A binder for this lipoprotein from Chromobacteriaceae faces a chemically mixed site. Nonpolar and aromatic side chains on strands and loops lie among aspartates, lysines and an arginine, so covering a hydrophobic group often means approaching a charge as well. The binder here is a 117-residue nanobody. None of the designs has been made or assayed, and all structures and effects on binding are computed predictions.

The target sequence is: MKKLAALAVLPLIACSKFHGETWTATKDMPAFEQANDDLRNPVFTIKQGEACTPLDESVQKVYAYTKVRCSNKEGWVVDDAFQK

The starting nanobody is: QVQLVESGGGLVQPGGSLRLSCAASRSLSDFWLVGWYRQAPGKERESVASHISTGKIFYADSVKGRFTISRDNAKNTVYLQMNSLKPEDTAVYYCTTIDLDEEKQSWGQGTQVTVSS

This is the structural model for those sequences.
Amino acid sequence: MKKLAALAVLPLIACSKFHGETWTATKDMPAFEQANDDLRNPVFTIKQGEACTPLDESVQKVYAYTKVRCSNKEGWVVDDAFQK
Amino acid sequence: QVQLVESGGGLVQPGGSLRLSCAASRSLSDFWLVGWYRQAPGKERESVASHISTGKIFYADSVKGRFTISRDNAKNTVYLQMNSLKPEDTAVYYCTTIDLDEEKQSWGQGTQVTVSS
């Protein structure tokens, strides 16, 4: 008989103040690859009603960003247009 | 897609003023962001002023108090009023938009601003 050892996947939130919360987008907003003071080349759009998990925060000189995962996509948003 | 056409650039003395215009081929209400970026020779393109759909307006520290972004929705035109110009403001100024439905950013061809004695 083969025994399959299941490796436990440690949650990535162990180094974050976020604990797998679900936020619901209240409007469409773009997500960016980098949390810098340069809002260009959005990598995807979060749609109103979409469920996202917050992962991190970064306060830059001009913009304050929140990193979120929505489905299998991650990105930085400057909007806080979520129902938390 | 949107076409963006900048105008109003030119040569001006230090302390002078210019108003840049950016005519968009669509309603400005279609965009999550409308804004102005600039690129000086040998430097990276940088954000100057942006207006996002929440109503927030952002200015680079180097232009705060001197530059004002505004818009005329009836003309589909965004403006950058530039006062108290300095030689370090010399750059090509680009208008840009982000359209959430197309998930892309559009750029104009740029307008040259030269601040020199």
């Amino acid at each position: 008989m083969k025994k399959l050892a299941a490796l436990a996947v440690l949650p990535l939130i162990a180094c974050s103040k976020f604990h797998g919360e679900t936020w619901t987008a209240t409007k469409d907003m773009p997500a960016f690859e980098q949390a810098n003071d340069d809002l260009r080349n959005p990598v995807f759009t979060i749609k109103q009603g979409e469920a996202c998990t917050p992962l991190d925060e970064s306060v830059q000189k001009v913009y304050a960003y929140t990193k979120v995962r929505c489905s299998n996509k991650e990105g930085w948003v400057v909007d806080d247009a979520f129902q938390k | 897609q949107v076409q963006l056409v900048e105008s109003g650039g030119g040569l001006v003395q230090p302390g002078g003023s210019l108003r840049l215009s950016c005519a968009a081929s669509r309603s400005l209400s279609d965009f999550w962001l409308v804004g102005w970026y600039r690129q000086a020779p040998g430097k990276e393109r940088e954000s100057v002023a942006s207006h996002i759909s929440t109503g927030k307006i952002f200015y680079a520290d180097s232009v705060k108090g001197r530059f004002t972004i505004s818009r005329d929705n009836a003309k589909n035109t965004v403006y950058l009023q530039m006062n108290s110009l300095k030689p370090e403001d010399t750059a090509v100024y680009y208008c840009t938009t982000i359209d959430l439905d197309e998930e892309k950013q559009s750029w104009g061809q740029g307008t040259q601003v030269t601040v020199s004695s």

Residues are numbered sequentially along each chain, not by an antibody scheme. Mutations are always in the binder, and each candidate is built on and compared with the template, the best design up to that point.

The first candidate is Phe58Met/Leu100His. In the starting design, Phe58 in CDR2 rests on the target's Val62 and Tyr63, while Leu100 in CDR3 lies against its Asp28, Met29, Pro30 and Thr45. The candidate ranks far worse. It has no reliable binding pose, so its contacts cannot be read. A polar imidazole may suit the surface around target Met29 and Pro30 poorly, but the two mutations cannot be separated.

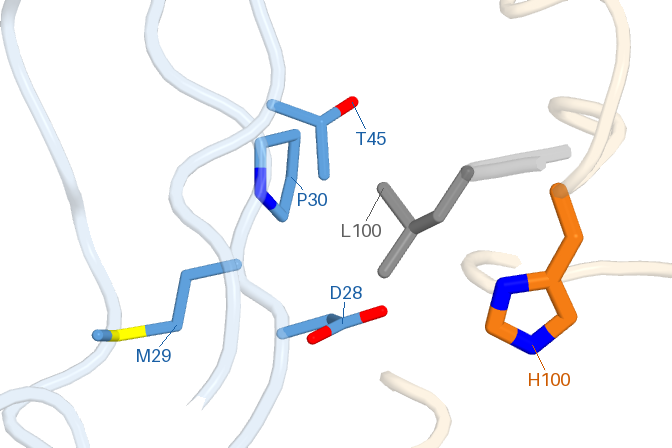
Leu100His is shown with target Asp28, Met29, Pro30 and Thr45, with the old side chain in gray, the new one in orange and target residues in blue. Throughout, dashed lines are the polar contacts of just the one model drawn; the text goes by what most predictions agree on, which may be fewer bonds.

Leu33Val/Asp101Trp shortens a CDR1 leucine that touches target Leu39 and replaces a CDR3 aspartate lying near the like charge of target Asp28. This pair also ranks far worse, with no dependable pose. Any benefit from removing the repulsion is apparently outweighed, perhaps by the bulk of tryptophan or the shorter reach of valine.

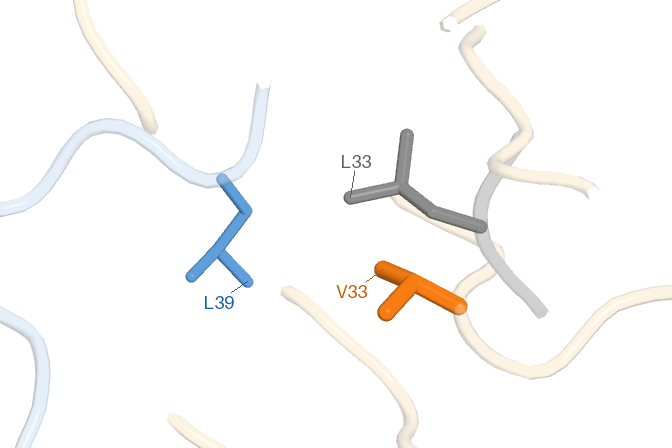
Leu33Val is shown with target Leu39.

Ser53Ala removes a hydroxyl from a CDR2 residue that only grazes target Lys27. The ranking is essentially unchanged, and the starting design remains the template. Alanine makes no persistent contact, which suggests that this position contributes little. A salt bridge appears between binder Asp61 and target Lys61 without bringing an overall gain.

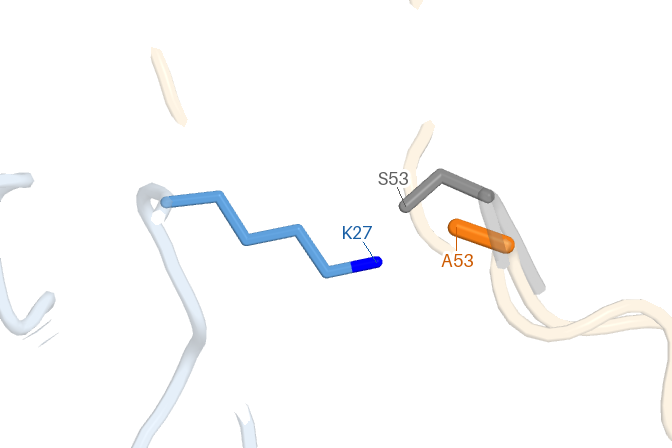
Ser53Ala is shown with target Lys27.

Phe58Asn/Glu103Phe exchanges the ring on target Val62 and Tyr63 for a small amide, and puts a ring in place of the CDR3 glutamate that touches target Thr45. The result ranks better and becomes the template. The nanobody shifts on the target: Phe103 covers Asp28, Met29, Pro30 and Thr45, and Asn58 retains contact with Tyr63. Binder Ser47 now meets Val62, and binder Lys56 hydrogen-bonds to the backbone of Val78. In exchange, binder Leu33 leaves Leu39, and binder Tyr37 and Arg45 lose hydrogen bonds to Leu39 and Arg40. Replacing a carboxylate with a hydrophobic group near this partly nonpolar patch plausibly helps, although neither mutation is tested alone.

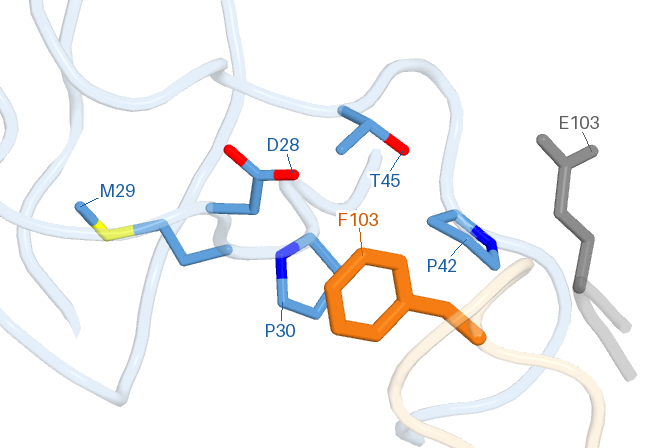
Glu103Phe is shown with target Asp28, Met29, Pro30, Pro42 and Thr45, with the old binder laid onto the new pose.

Ile98Phe/Phe103Met moves the aromatic ring within CDR3. In the shifted pose, Ile98 only brushes target Leu39, while Phe103 occupies the patch from Asp28 to Pro30 and touches Thr45. This candidate ranks better again, and both mutations are carried forward. Phe98 lies against target Pro30, Phe32 and Pro42, Met103 reaches Pro30, Pro42 and Phe44, and binder Leu100 returns to Asp28, Met29 and Pro30. The loop appears to share out the surface more effectively, with a flat ring against the prolines and a flexible methionine beside it.

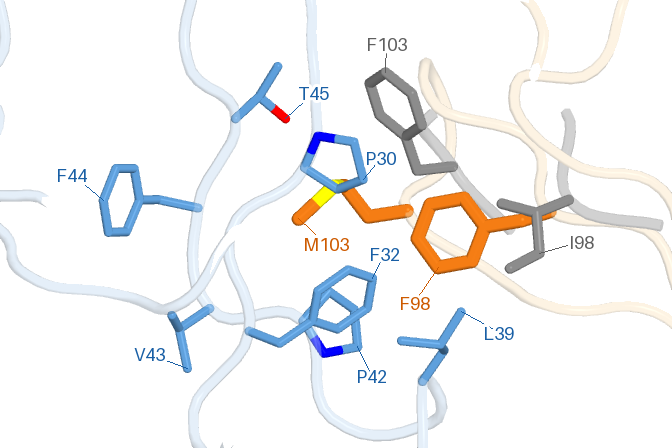
Ile98Phe and Phe103Met are shown with target Pro30, Phe32, Pro42 and Phe44.

In Trp32Phe/Ile52Glu, the CDR1 tryptophan being replaced spans target Pro30, Phe32, Leu39, Val78 and Asp79 and hydrogen-bonds to Asp79. Ile52, in CDR2, makes only marginal contact with Val78 and Asp79. The pair ranks far worse than the template, and no credible pose emerges. Phenylalanine is smaller than tryptophan and lacks its NH donor, while glutamate would bring a negative charge toward target Asp79. Either could account for the drop.

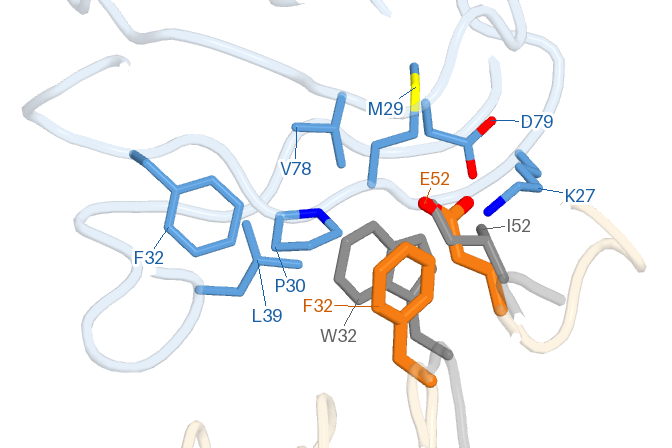
Trp32Phe and Ile52Glu are shown with target Pro30, Phe32, Leu39, Val78 and Asp79.

Phe98Tyr/Leu100Gln adds polar groups to the ring on target Pro30, Phe32 and Pro42 and to the position on Asp28, Met29, Pro30 and Thr45. It ranks far worse. Tyr98 keeps the prolines but loses Phe32, and binder Met103 loses Phe44. Gln100 stays on Asp28 through Pro30 and hydrogen-bonds to the Asp28 backbone. That bond probably fails to repay the lost hydrophobic packing and the cost of stripping water from polar groups.

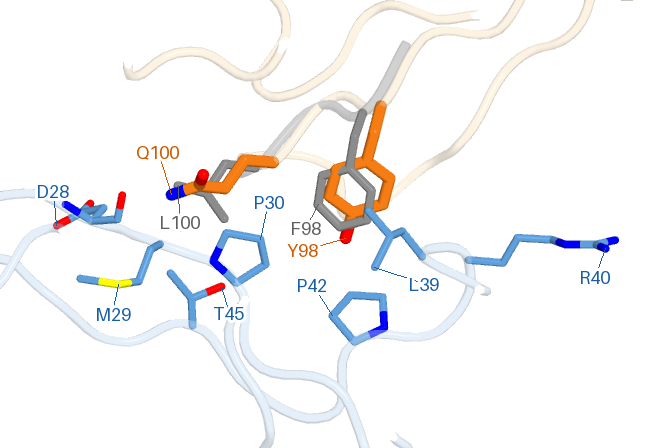
Phe98Tyr and Leu100Gln are shown with target Asp28, Met29, Pro30, Pro42 and Thr45.

Phe98Ile, on its own, restores the original residue in place of the ring that contacts target Pro30, Phe32 and Pro42. The reversion ranks worse. Ile98 touches Phe32 and Pro42 but not Pro30, and binder Thr54 and Lys56 lose their hydrogen bonds to Asp79 and Val78. New contacts from binder Leu33 and Tyr37 to the target loop from Asp38 to Arg40 do not compensate. This isolates a benefit of Phe98 in the current template, probably from its broader reach.

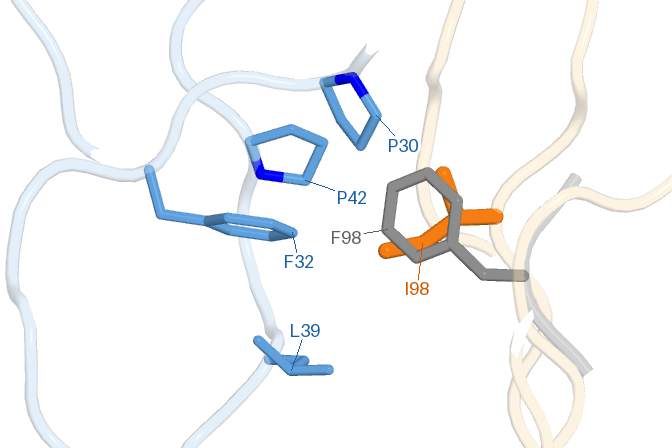
Phe98Ile is shown with target Pro30, Phe32, Leu39 and Pro42.

Met103Asn/Gln105Arg replaces the methionine on target Pro30, Pro42 and Phe44, together with a CDR3 glutamine that now only skims Leu39 and Arg40. The candidate ranks worse than the template. Arg105 hydrogen-bonds to the Leu39 backbone and lies along Arg40, but Asn103 scarcely reaches Pro42, and binder Phe98 comes away from Pro30 and Phe32. A short polar residue at 103 may leave the hydrophobic cluster incomplete, and Arg105 puts one positive charge beside another.

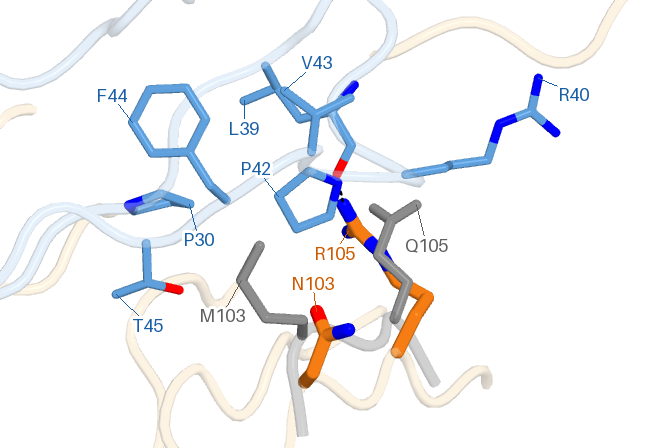
Met103Asn and Gln105Arg are shown with target Pro30, Leu39, Arg40, Pro42 and Phe44.

Thr54Asn/Met103Leu alters the same methionine and a CDR2 threonine that touches target Lys27 and hydrogen-bonds to Asp79. Although both mutations are conservative, the design ranks far worse. Asn54 keeps the bond to Asp79, but Leu103 makes only glancing contact with Pro42 and Thr45. Binder Phe98 loses Phe32, and binder Lys56 loses its bond to Val78. Hydrophobicity alone may be insufficient at 103, where the unbranched methionine seems to fit more closely, though Asn54 could share the responsibility.

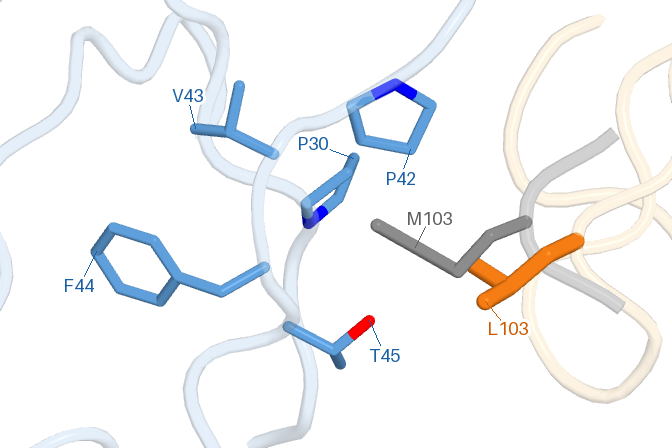
Met103Leu is shown with target Pro30, Pro42, Phe44 and Thr45.

Ile52Phe/Gln105Arg enlarges two residues with little contact, the first near target Val78 and Asp79 and the second near Leu39 and Arg40. Relative to the template, it ranks worse. Phe52 does reach Tyr63 and Val78, and Arg105 and binder Tyr37 hydrogen-bond to the Asp38 backbone. However, binder Asp61 loses its backbone hydrogen bond and packing with target Lys61, and binder Phe98 loses Phe32. The added bulk seems to gain local contacts at the expense of established ones.

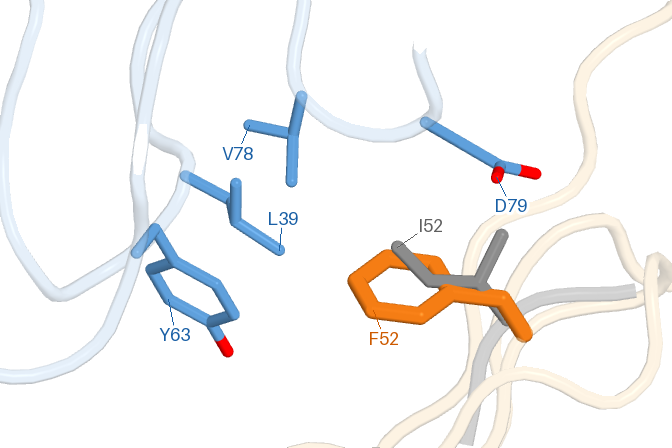
Ile52Phe is shown with target Leu39, Tyr63, Val78 and Asp79.

Trp32Ile/Leu100Ser shrinks both the tryptophan that bridges target Pro30, Phe32, Leu39, Val78 and Asp79 and the leucine on Asp28, Met29, Pro30 and Thr45. It ranks far worse and cannot be placed on the target with confidence. The likely cause is the loss of nonpolar surface around Pro30, along with the indole's hydrogen bond to Asp79, though the share of each mutation is unknown.

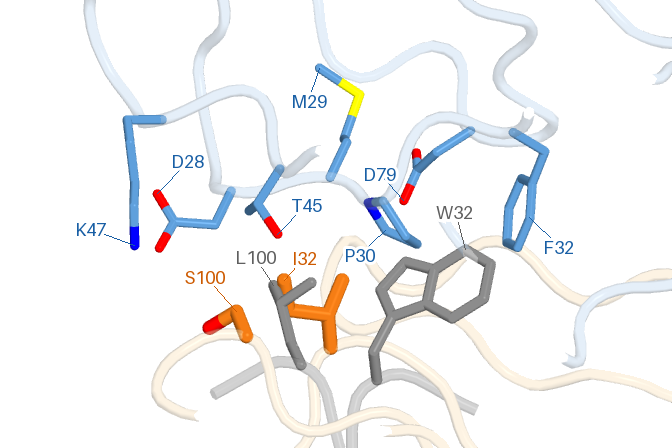
Trp32Ile and Leu100Ser are shown with target Asp28, Met29, Pro30, Phe32 and Asp79.

Ile52Tyr/Lys56Asn is confined to CDR2, where Ile52 sits at the edge of target Val78 and Asp79 and Lys56 hydrogen-bonds to the Val78 backbone. This combination ranks worse. Tyr52 settles against Val78 and Asp79, and Asn56 hydrogen-bonds to Asp79, but binder Trp32 loses its hold on both Asp79 and Leu39. The new side chains may be competing for a partner that the tryptophan already serves well.

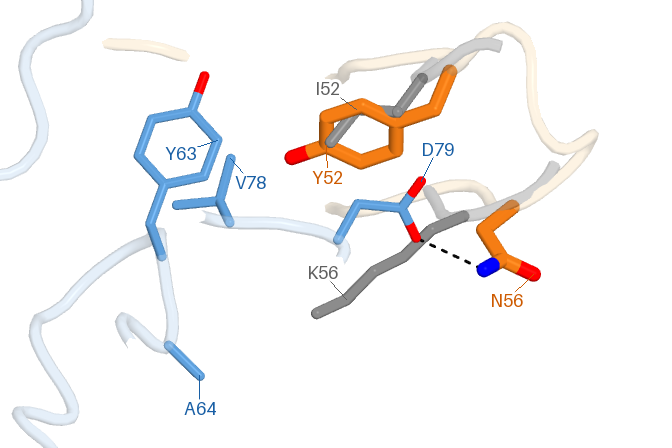
Ile52Tyr and Lys56Asn are shown with target Tyr63, Val78 and Asp79.

Phe98Leu substitutes an aliphatic side chain for the ring on target Pro30, Phe32 and Pro42. The single mutant ranks worse. Like isoleucine, leucine keeps Phe32 and Pro42 but misses Pro30, and binder Thr54 again loses its bond to Asp79. Gains elsewhere, including binder Met103 on target Val43, do not make up the difference. The agreement between the two aliphatic variants suggests that the size and flat face of the ring matter.

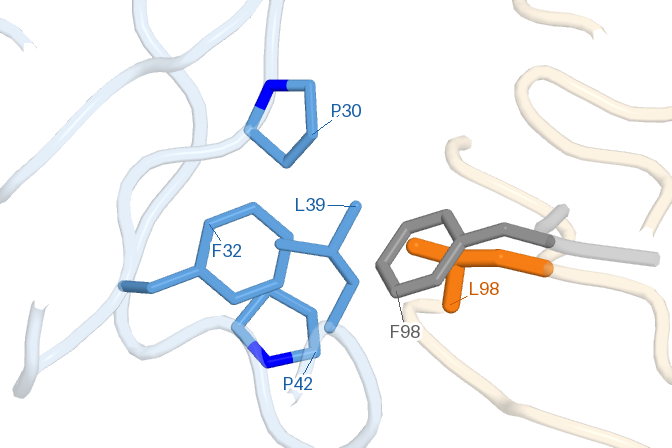
Phe98Leu is shown with target Pro30, Phe32, Leu39 and Pro42.

Gln105Leu changes only the glutamine that lies loosely beside target Leu39 and Arg40. It ranks better and is adopted as the template. Leu105 nestles against both residues, and binder Ser50 gains packing on Tyr63, while binder Leu100 gives up Thr45. Leucine probably suits this spot because Leu39 and the aliphatic stem of Arg40 offer a nonpolar surface that the amide left underused.

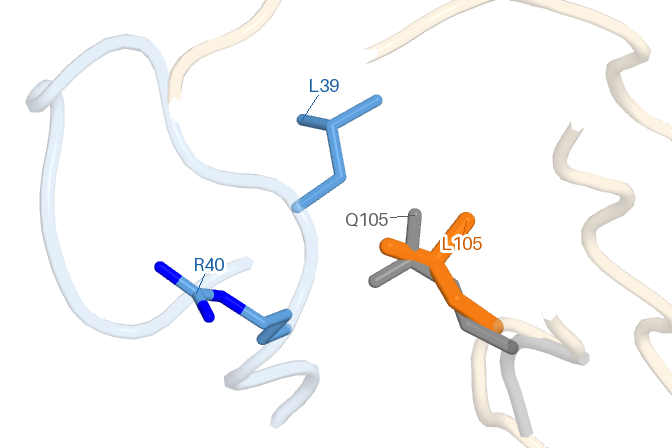
Gln105Leu is shown with target Leu39 and Arg40.

Met103Tyr/Leu105Glu replaces the methionine on target Pro30, Pro42 and Phe44 and the new leucine on Leu39 and Arg40. Against the updated template, it ranks far worse. Tyr103 touches Pro42 and hydrogen-bonds to the side chain and backbone of Thr45, but leaves Pro30 and Phe44. Glu105 touches only Arg40 and, despite the opposite charge, forms no salt bridge. Binder Phe98 loses Pro30 and Phe32, and binder Tyr37 loses its bond to Leu39. The polar gains appear too small to offset the disrupted packing.

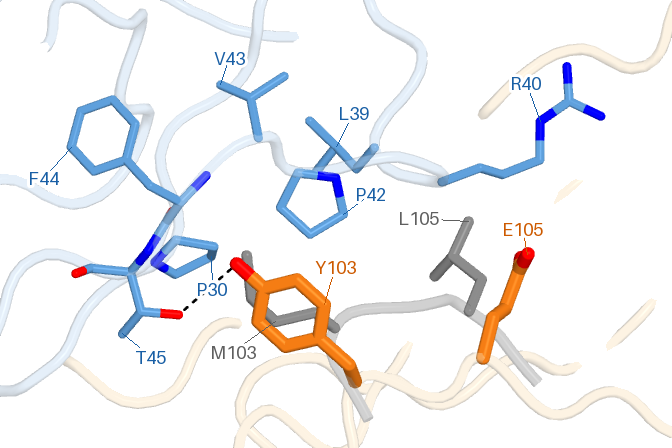
Met103Tyr and Leu105Glu are shown with target Pro30, Leu39, Arg40, Pro42, Phe44 and Thr45.

Leu33Lys/Phe98Leu puts a charge at a CDR1 position that only grazes target Leu39 and Tyr63, and removes the ring from Pro30, Phe32 and Pro42. The pair ranks far worse. Lys33 reaches Leu39, but Leu98 retains only Pro42, binder Leu100 loses Met29 and binder Met103 loses Pro30. Phe98Leu was already unfavorable alone on the previous template, and a charge beside a nonpolar residue may add to the penalty.

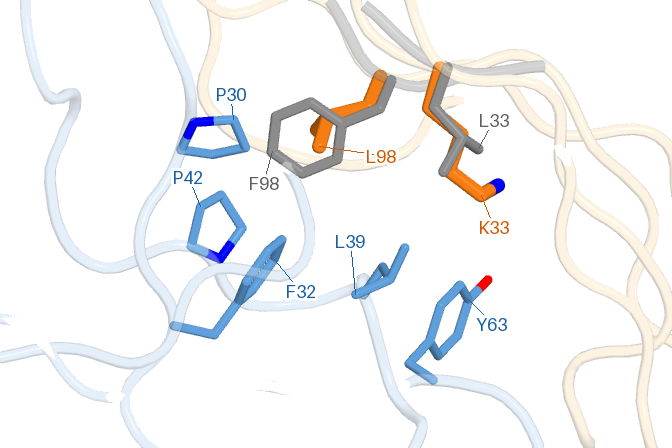
Leu33Lys and Phe98Leu are shown with target Pro30, Phe32, Leu39, Pro42 and Tyr63.

Leu33Tyr/Leu105Tyr places aromatic rings at two positions near target Leu39. Leu33 touches it and Tyr63 only lightly, whereas Leu105 rests on it and Arg40. This candidate, too, ranks far worse. Both tyrosines contact Leu39, and Tyr105 also hydrogen-bonds to its backbone and keeps Arg40. Elsewhere, binder Phe98 loses Phe32, Met103 loses Pro30 and Ser50 loses its packing on Tyr63. Two large rings around one leucine may push the nanobody out of its better fit.

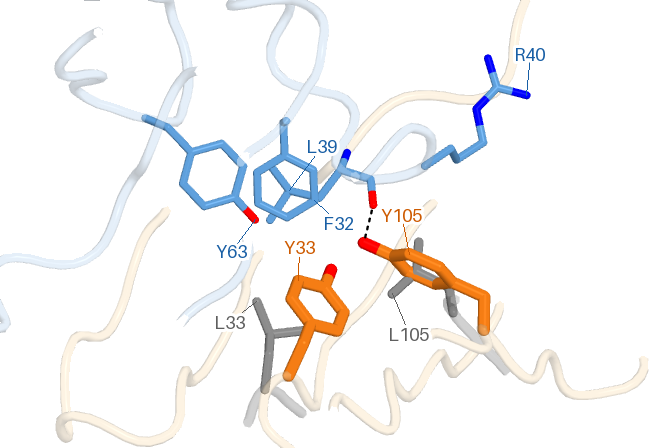
Leu33Tyr and Leu105Tyr are shown with target Phe32, Leu39, Arg40 and Tyr63.

The best design overall is the Gln105Leu candidate, which carries Phe58Asn/Ile98Phe/Glu103Met/Gln105Leu relative to the start. It ranks far better than the starting nanobody, and its interface is predicted with confidence.

Its sequence is: QVQLVESGGGLVQPGGSLRLSCAASRSLSDFWLVGWYRQAPGKERESVASHISTGKINYADSVKGRFTISRDNAKNTVYLQMNSLKPEDTAVYYCTTFDLDEMKLSWGQGTQVTVSS

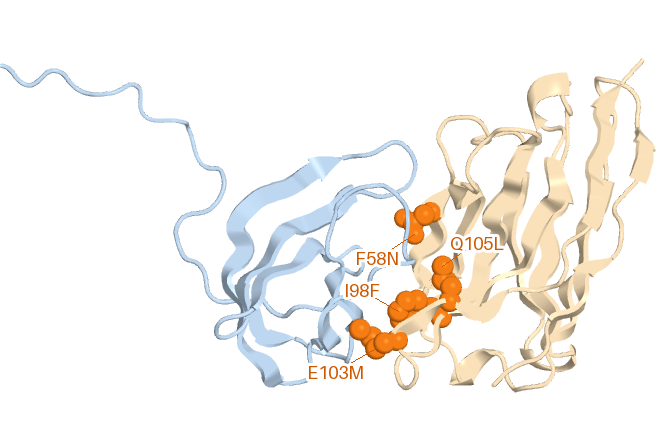
The final complex is shown with the target in pale blue, the binder in pale orange and the side chains that differ from the start as orange spheres.

For this target, the predictions favor a hydrophobic CDR3 fitted closely around Pro30 and Pro42. Binder position 98 does best with phenylalanine, which spans both prolines and target Phe32, and position 105 with leucine against target Leu39 and Arg40. Single mutations support both choices. Evidence from paired mutations also favors leucine at 100 on target Asp28 through Pro30, a flexible methionine at 103 reaching target Phe44, and tryptophan at 32 combining broad packing with a hydrogen bond to target Asp79.

Around this core, the modelled interface uses polar binder residues: Thr54 and Lys56 at target Asp79 and Val78, Ser50 and Asn58 at Tyr63, and Ser47 and Asp61 at Asp37, Val62 and Lys61. Framework residues Tyr37, Arg45 and Trp107 engage the target's Leu39 and Arg40. The predictions disfavor smaller side chains at binder positions 32 and 98, polar or charged ones at 98, 100, 103 and 105, and added bulk at 33 and 52, although most of these were tried only in pairs. Above all, they favor preserving the packing on target Pro30 and Phe32 over gaining a new hydrogen bond at its expense.